Biochemist: The target is an SCP2 domain-containing protein from a Nitrososphaeria archaeon: MDEKIDSDQQSEPLMLYLKKKIEEYSKRPEIMEKLSGIEASVQVRPVDDKPFFLRVSGGFIEINEGELIDPLVTVIARKNDLKKLIDREADPFVYYFAGKIRVTGRVFEAAELLRILLKEIK

The starting nanobody, numbered sequentially along its chain, is: QVQLVESGGGLVQAGDSLRVSCAGSGFPFRFFALGWFRQAPGKEREFVASISARGSTNYADSVRGRFTISRDNAESMMYLQMNSLKPEDTAVYYCAAGLDFGPSMIEPEDFTYWGQGTQVTVSS

Folding the sequences together gives this model.
């Protein structure tokens, strides 16, 4: 069963999974209102999937494969750990201090933005 | 509940103009890319036009210069103005919406939400 779960997760790119989840949340106007006040860029580097980036500006969300030159933060982790964070099955601060995710860049600023966003998502 | 509702289809003569509309509800309309697709009987659904959340437009070659897509975010409406209609434009026209993650909103897979369609018939 563990191998089947790994195979299913490896068959769907993490970027596509994230897009689907963000779109589900985007129907909620209170979330999109919060995003309109945020300027952020996140480079995501799964150790076992393709790198991609997320850029939020003026309420718009850009997600595409590749790398940003100067992201606010870079997040490095296993695909499955990132998926658990996306699904809110794991606490990002616990994962950070446990070393399950490596975060470089302006980490304090990114954590404050994440805290603001998670307060609106129940 | 996300809803997309098309209207304005009908029977027209070749050379006529027709405007079809799409009303969106249940999502923050201004952040979504919007598109028109069409499907004739026995054919695959094909891209007609799209408009990004920031207003950039794309058109299929077969309609470029004849059709104009537009959006009114205040009224949560999208429009397709169809001029110089031809019998080959006969199809069911579908409104589509998807969260705008950047450029290239031209494939059906780029759009999550779909309307029921409105019939446009162009007689010769």
């Amino acid at each position: 069963m563990d191998e089947k779960i790994d195979s299913d997760q490896q068959s769907e790119p993490l970027m596509l999974y994230l897009k689907k989840k963000i779109e589900e949340y985007s129907k909620r106007p209170e979330i999109m209102e919060k995003l309109s006040g945020i300027e952020a860029s996140v480079q995501v580097r799964p150790v076992d999937d393709k790198p991609f980036f997320l850029r939020v500006s003026g309420g718009f969300i850009e997600i595409n494969e590749g790398e940003l030159i100067d992201p606010l933060v870079t997040v490095i982790a296993r695909k499955n750990d990132l998926k658990k964070l996306i699904d809110r099955e794991a606490d990002p601060f616990v994962y950070y201090f446990a070393g399950k995710i490596r975060v470089t860049g302006r980490v304090f600023e990114a954590a404050e933005l994440l805290r603001i966003l998670l307060k609106e998502i129940k | 509940q996300v809803q997309l509702v098309e209207s304005g289809g009908g029977l027209v003569q070749a050379g006529d103009s027709l405007r079809v509309s799409c009303a969106g509800s249940g999502f923050p309309f201004r952040f979504f890319a919007l598109g028109w697709f069409r499907q004739a009987p026995g054919k695959e659904r094909e891209f007609v036009a799209s408009i990004s959340a920031r207003g950039s437009t794309n058109y299929a070659d077969s309609v470029r210069g004849r059709f104009t897509i537009s959006r009114d975010n205040a009224e949560s409406m999208m429009y397709l103005q169809m001029n110089s209609l031809k019998p080959e434009d006969t199809a069911v026209y579908y409104c589509a919406a998807g969260l705008d993650f950047g450029p290239s909103m031209i494939e059906p897979e780029d759009f999550t939400y779909w309307g029921q369609g409105t019939q446009v018939t162009v007689s010769s």

Structural biologist: The structures and binding effects are all computed rather than measured, so they may be mistaken.

Biochemist: The first trial is F27D, in the binder's CDR1. What happens?

Structural biologist: Computed binding goes down sharply. The binder's F27 only grazes the target's K27, yet with aspartate there the complex cannot be modelled reliably. An acid beside a lysine might look attractive, but the ring may be supporting CDR1 itself. The starting design remains the template, meaning the best design so far, on which each substitution is made.

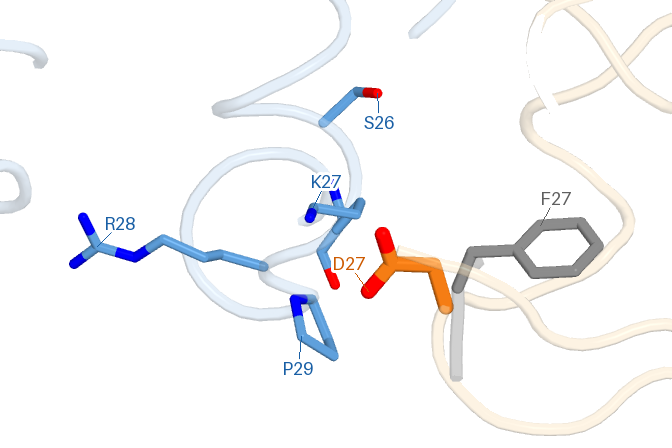
F27D laid onto the template's pose, with the old side chain gray, the new one orange and target residues S26, K27, R28 and P29 blue. These views use one predicted model apiece and draw its polar contacts as dashes; the discussion ignores those that don't recur across predictions.

Biochemist: What about A53T, in CDR2?

Structural biologist: It is predicted to be very harmful. The binder's A53 rests against the target's F60, whereas the threonine variant has no dependable placement. Threonine adds a branch and a hydroxyl, probably more than fits beside that ring. Alanine stays.

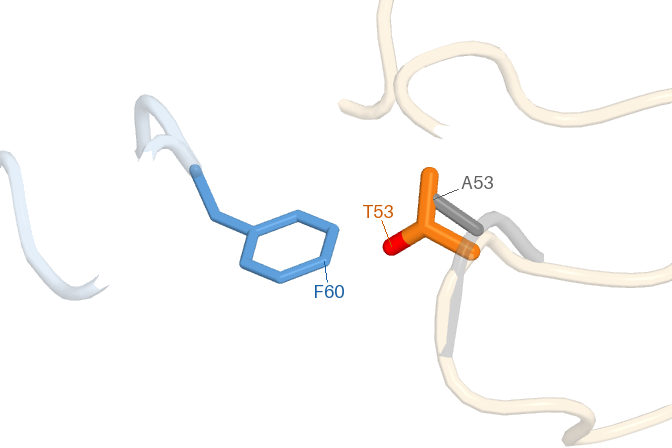
A53T overlaid on the template's pose, beside target residue F60.

Biochemist: How does F101W fare in CDR3?

Structural biologist: It is far inferior by the score. The binder's F101 lies against the target's helical K19 and I22 and strand residues I61 and I63, and forms a backbone-to-backbone hydrogen bond with I63. With tryptophan, the binding arrangement is uncertain. The larger ring may not fit between helix and strand while keeping the backbones paired.

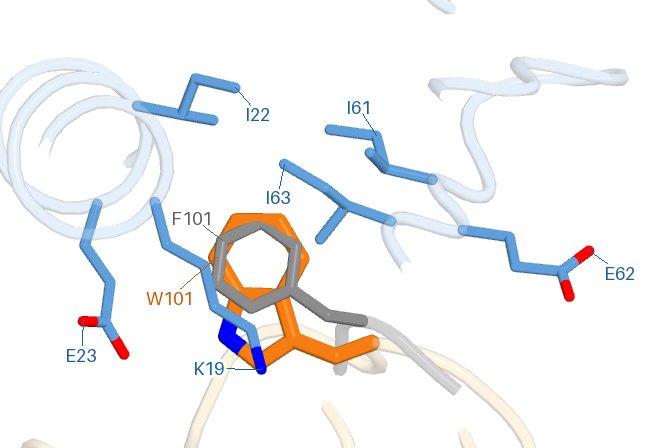
F101W with target residues K19, I22, E23, I61, E62 and I63.

Biochemist: Back in CDR1, what does F27V do?

Structural biologist: It is expected to hurt badly. Phenylalanine's glancing contact with the target's K27 gives way to a complex with no trustworthy geometry. Valine is hydrophobic and uncharged, so aspartate's charge cannot be the whole story at this position. Both substitutions remove a large, flat ring, which may be what the loop needs.

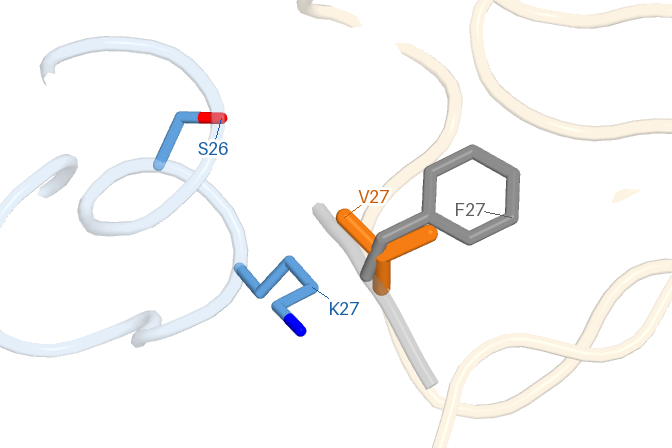
F27V placed on the template's pose, with target residues S26 and K27.

Biochemist: And the CDR3 substitution T112S?

Structural biologist: Computed binding goes up. The binder's T112 both hydrogen-bonds to the target's E23 and presses against it. Serine keeps the hydrogen bond without the packing. This suggests that the hydroxyl is the useful part, and that threonine's methyl is unnecessary or awkward beside the charged glutamate. T112S enters the template.

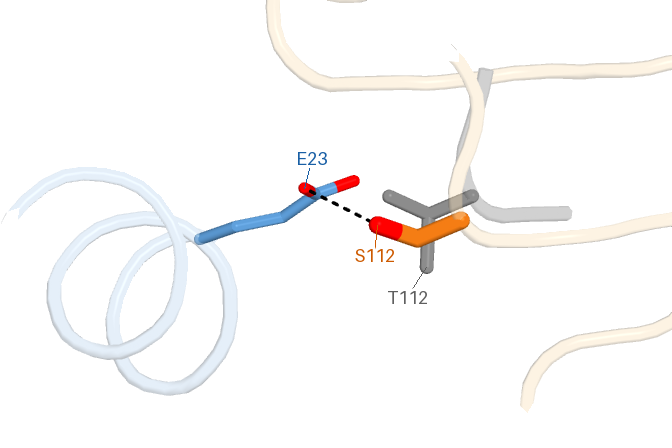
T112S beside target residue E23.

Biochemist: With that serine in place, what comes of F32Q in CDR1?

Structural biologist: The variant is much inferior by the score. In this template the binder's F32 just brushes the target's E23 and S26. Glutamine could in principle hydrogen-bond to either, but no convincing bound arrangement emerges. Such light contacts explain little, though an aromatic ring might help organize the binding loops. The substitution is dropped.

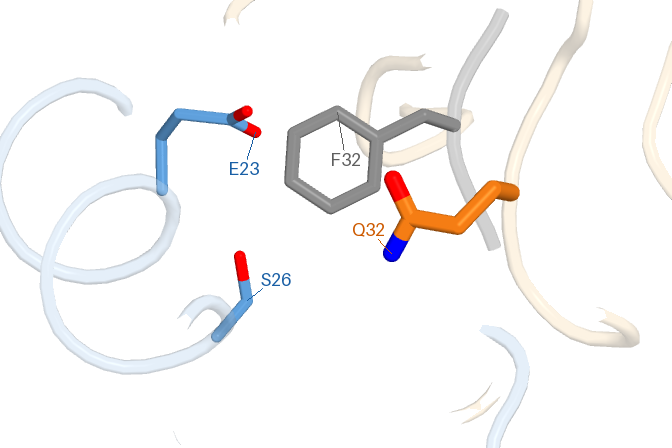
F32Q with target residues E23 and S26.

Biochemist: The next trial is L99M, in CDR3. How does it compare?

Structural biologist: It is predicted to be helpful. The binder's L99 sits against the target's I22, E23 and S26, with a backbone hydrogen bond to E23. Methionine keeps that packing and also reaches the target's M32, although the hydrogen bond disappears, as does contact between binder P28 and target K27. A longer, unbranched side chain may follow this helical surface more closely. The template now carries T112S and L99M.

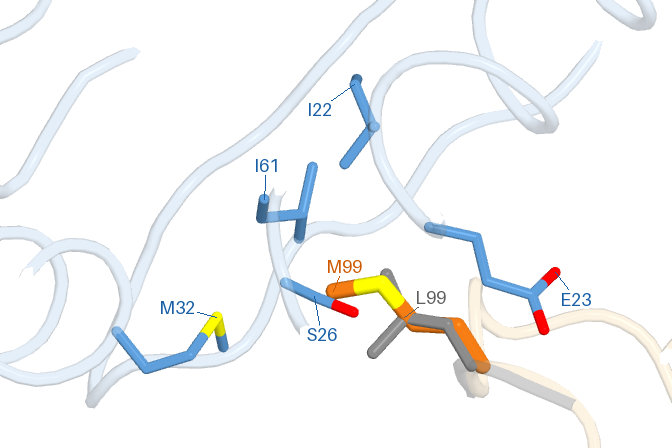
L99M among target residues I22, E23, S26, M32 and I61.

Biochemist: What does S112R do in the same loop?

Structural biologist: Computed binding drops steeply. Serine's hydrogen bond to the target's E23 is replaced by simple packing, with no salt bridge modelled despite the opposite charges. Binder M99 gains a backbone hydrogen bond to that glutamate, and binder Y113 now meets target K27, but these do not compensate. A short, well-placed hydroxyl seems more useful here than a positive charge, and serine stays.

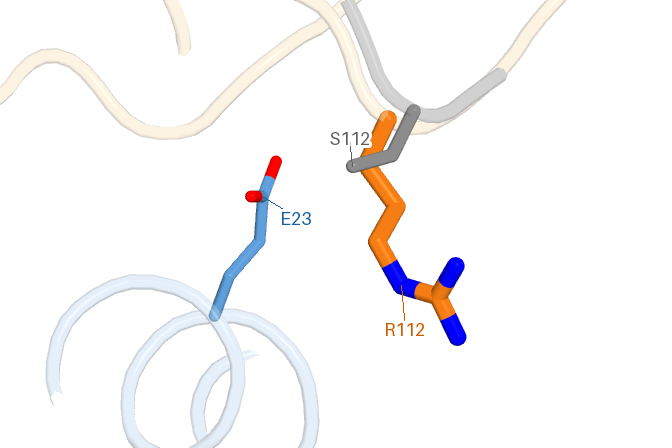
S112R next to target residue E23.

Biochemist: How about R54S, in CDR2?

Structural biologist: That is expected to hurt a great deal. The binder's R54 leans on the target's F60, and with serine the nanobody cannot be positioned with confidence. Arginine offers an aromatic ring a long aliphatic stem and a flat, charged end. Serine is probably too short to provide similar cover.

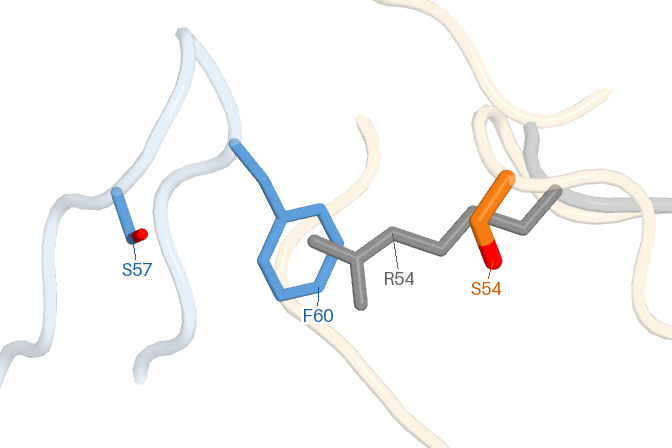
R54S with target residues S57 and F60.

Biochemist: What is the result of F27W in CDR1?

Structural biologist: It is predicted to be strongly harmful. The binder's F27 still makes only marginal contact with the target's K27, and tryptophan leaves the complex unresolved. An acid, a small hydrophobe and a larger aromatic all fare poorly here. Target contacts do not explain that, but phenylalanine's particular shape may matter within the nanobody.

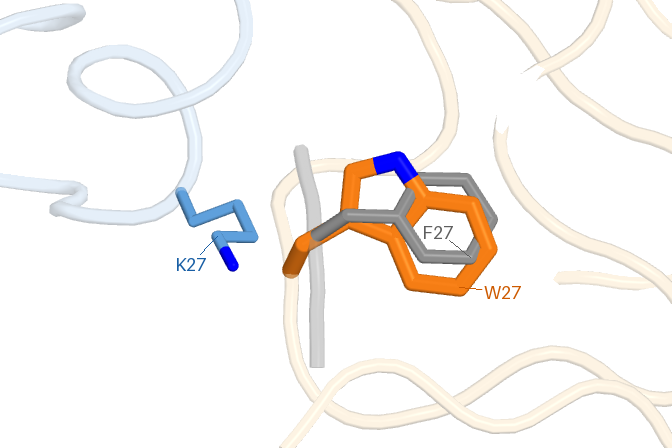
F27W superimposed on the template's pose, near target residue K27.

Biochemist: And F101V, in CDR3?

Structural biologist: Computed binding falls a long way. In this template the binder's F101 nestles against the target's K19, I22 and I63 and pairs its backbone with that of I63. The valine variant finds no reliable placement. Its short, branched side chain probably cannot span the patch between helix and strand.

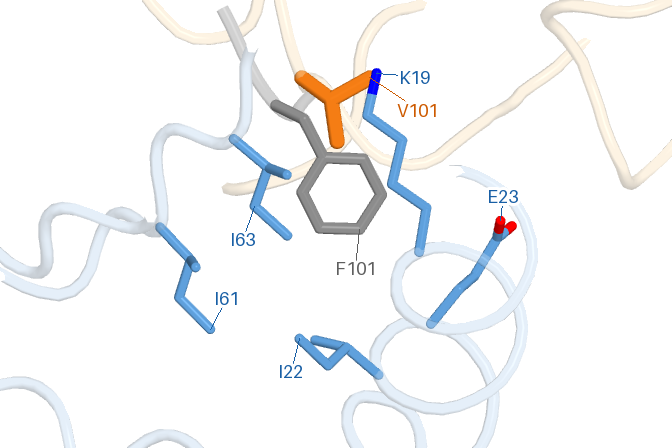
F101V laid onto the template's pose, with target residues K19, I22, E23, I61 and I63.

Biochemist: What happens with G98S, also in CDR3?

Structural biologist: It is inferior by the score. The binder's G98 hardly meets the target's E23, while serine hydrogen-bonds to it. Binder P28 regains contact with target K27, but binder F32 loses the packing against E23 that it has in this template. The added side chain may disturb its neighbours or restrict the loop, costing more than the hydrogen bond returns. Glycine is kept.

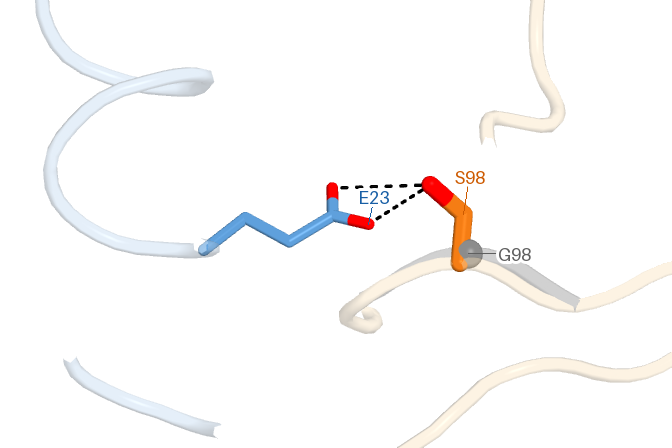
G98S beside target residue E23.

Biochemist: How does the CDR3 substitution F101L turn out?

Structural biologist: It is expected to hurt severely. Phenylalanine's packing with the target's K19, I22 and I63, and its backbone bond to I63, give way to an uncertain complex. With leucine, valine and tryptophan all disfavored, hydrophobicity alone appears insufficient. The site seems to need a flat ring of about phenylalanine's size.

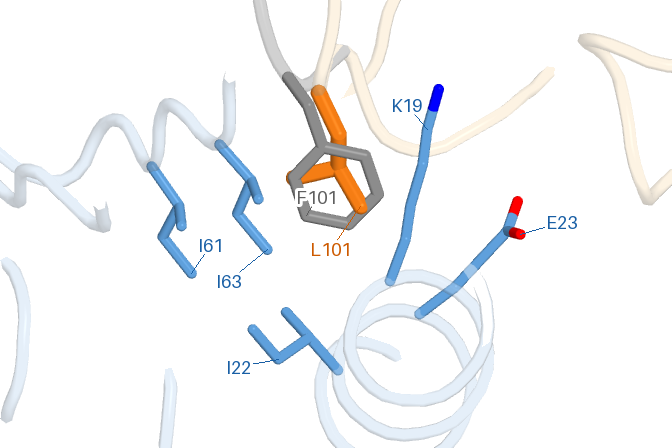
F101L among target residues K19, I22, E23, I61 and I63.

Biochemist: What about F32W, in CDR1?

Structural biologist: This variant is superior by the score. The binder's F32 packs against the target's E23, and tryptophan keeps that contact, extends to K27 and hydrogen-bonds to S26. Meanwhile, binder M99 gains a backbone hydrogen bond to target E23 and loses touch with target M32. The indole offers a broad face and a hydrogen-bond donor, which plausibly suits this polar helix, whereas glutamine offers polarity without a ring. F32W joins the template.

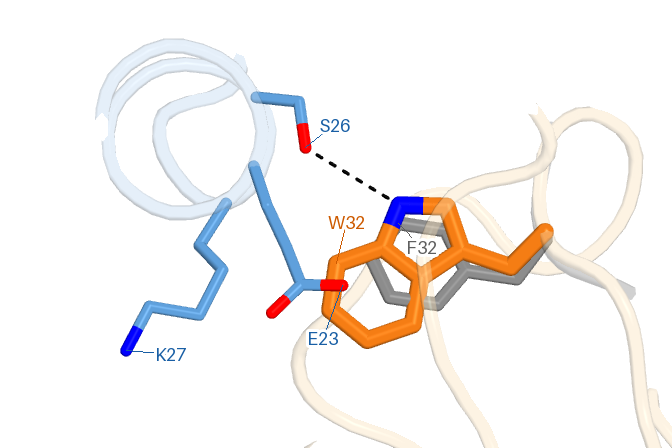
F32W with target residues E23, S26 and K27.

Biochemist: On that template, what does S112Y do in CDR3?

Structural biologist: It is predicted to be highly harmful. The binder's S112 hydrogen-bonds to the target's E23, while tyrosine yields no credible bound model. Tyrosine has a hydroxyl too, but holds it much farther from the backbone on a bulky ring. Together with threonine and arginine, this points to a preference for a small donor. Serine remains.

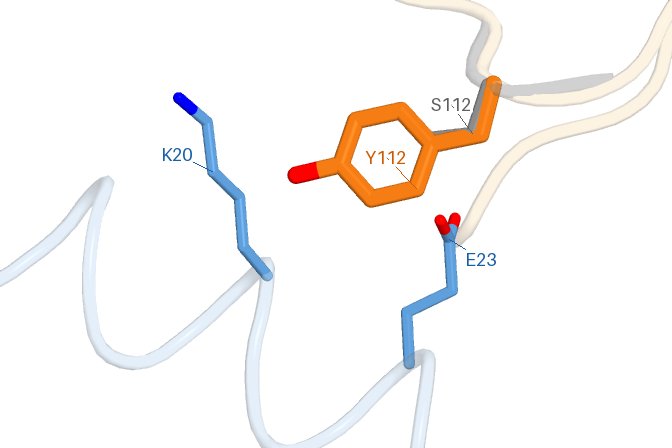
S112Y overlaid on the template's pose, with target residues K20 and E23.

Biochemist: And M99L, which puts leucine back in CDR3?

Structural biologist: Computed binding goes down greatly. The binder's M99 contacts the target's I22, E23, S26 and I61. Leucine trades S26 for K19 and keeps the backbone hydrogen bond to E23. Farther along, binder F101 leaves target I22 and I63 for M15 and L16, and binder G102 takes over its backbone bond to I63.

The loop appears to slip along the target. Leucine coexists with the original pairing in the starting design, so this shift probably depends on its surroundings, perhaps the binder's W32. Methionine is favored with either ring at binder position 32, and it stays.

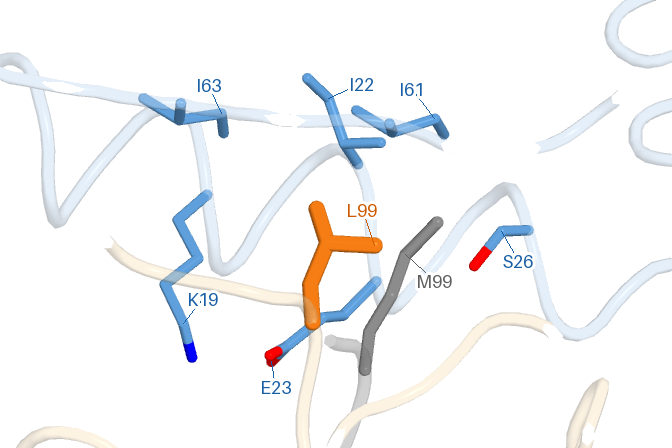
M99L among target residues K19, I22, E23, S26, I61 and I63.

Biochemist: Which design is best overall?

Structural biologist: The one carrying F32W, L99M and T112S. It is far superior to the start by the score, and its interface is predicted with confidence.

Its sequence is: QVQLVESGGGLVQAGDSLRVSCAGSGFPFRFWALGWFRQAPGKEREFVASISARGSTNYADSVRGRFTISRDNAESMMYLQMNSLKPEDTAVYYCAAGMDFGPSMIEPEDFSYWGQGTQVTVSS

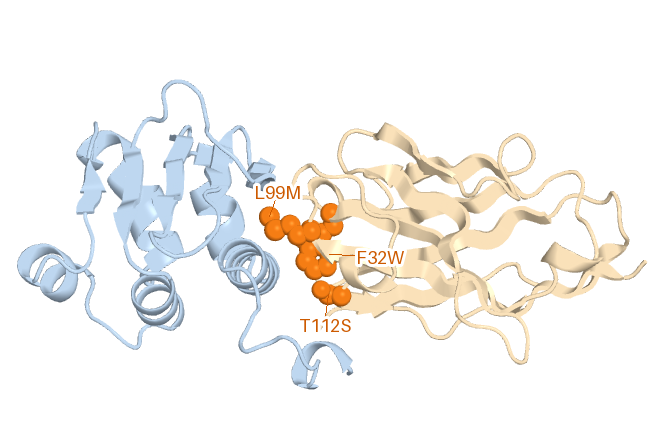
The whole final complex, with the target pale blue, the binder pale orange and the side chains from F32W, L99M and T112S as orange spheres.

Biochemist: So what does this target want from a binder?

Structural biologist: The predictions favor closely fitted hydrophobic side chains where the target's helix meets its strand, around I22, I61 and I63. That means phenylalanine at binder position 101, with its backbone paired to target I63, and flexible methionine at 99. Along the target's polar E23, S26 and K27, they favor tryptophan at binder position 32 and a small hydroxyl at 112, with binder Y113 also hydrogen-bonding to K27. The target's F60 is covered by the binder's F31, A53 and R54, where a small side chain at 53 and a long one at 54 appear to suit it.

They also favor keeping the binder's F27 and G98, even though both have little contact with the target. The changes they disfavor are adding bulk at 53 or 112, shortening 54, removing the ring at 32, returning to leucine at 99, and putting either an aliphatic side chain or a larger ring at 101.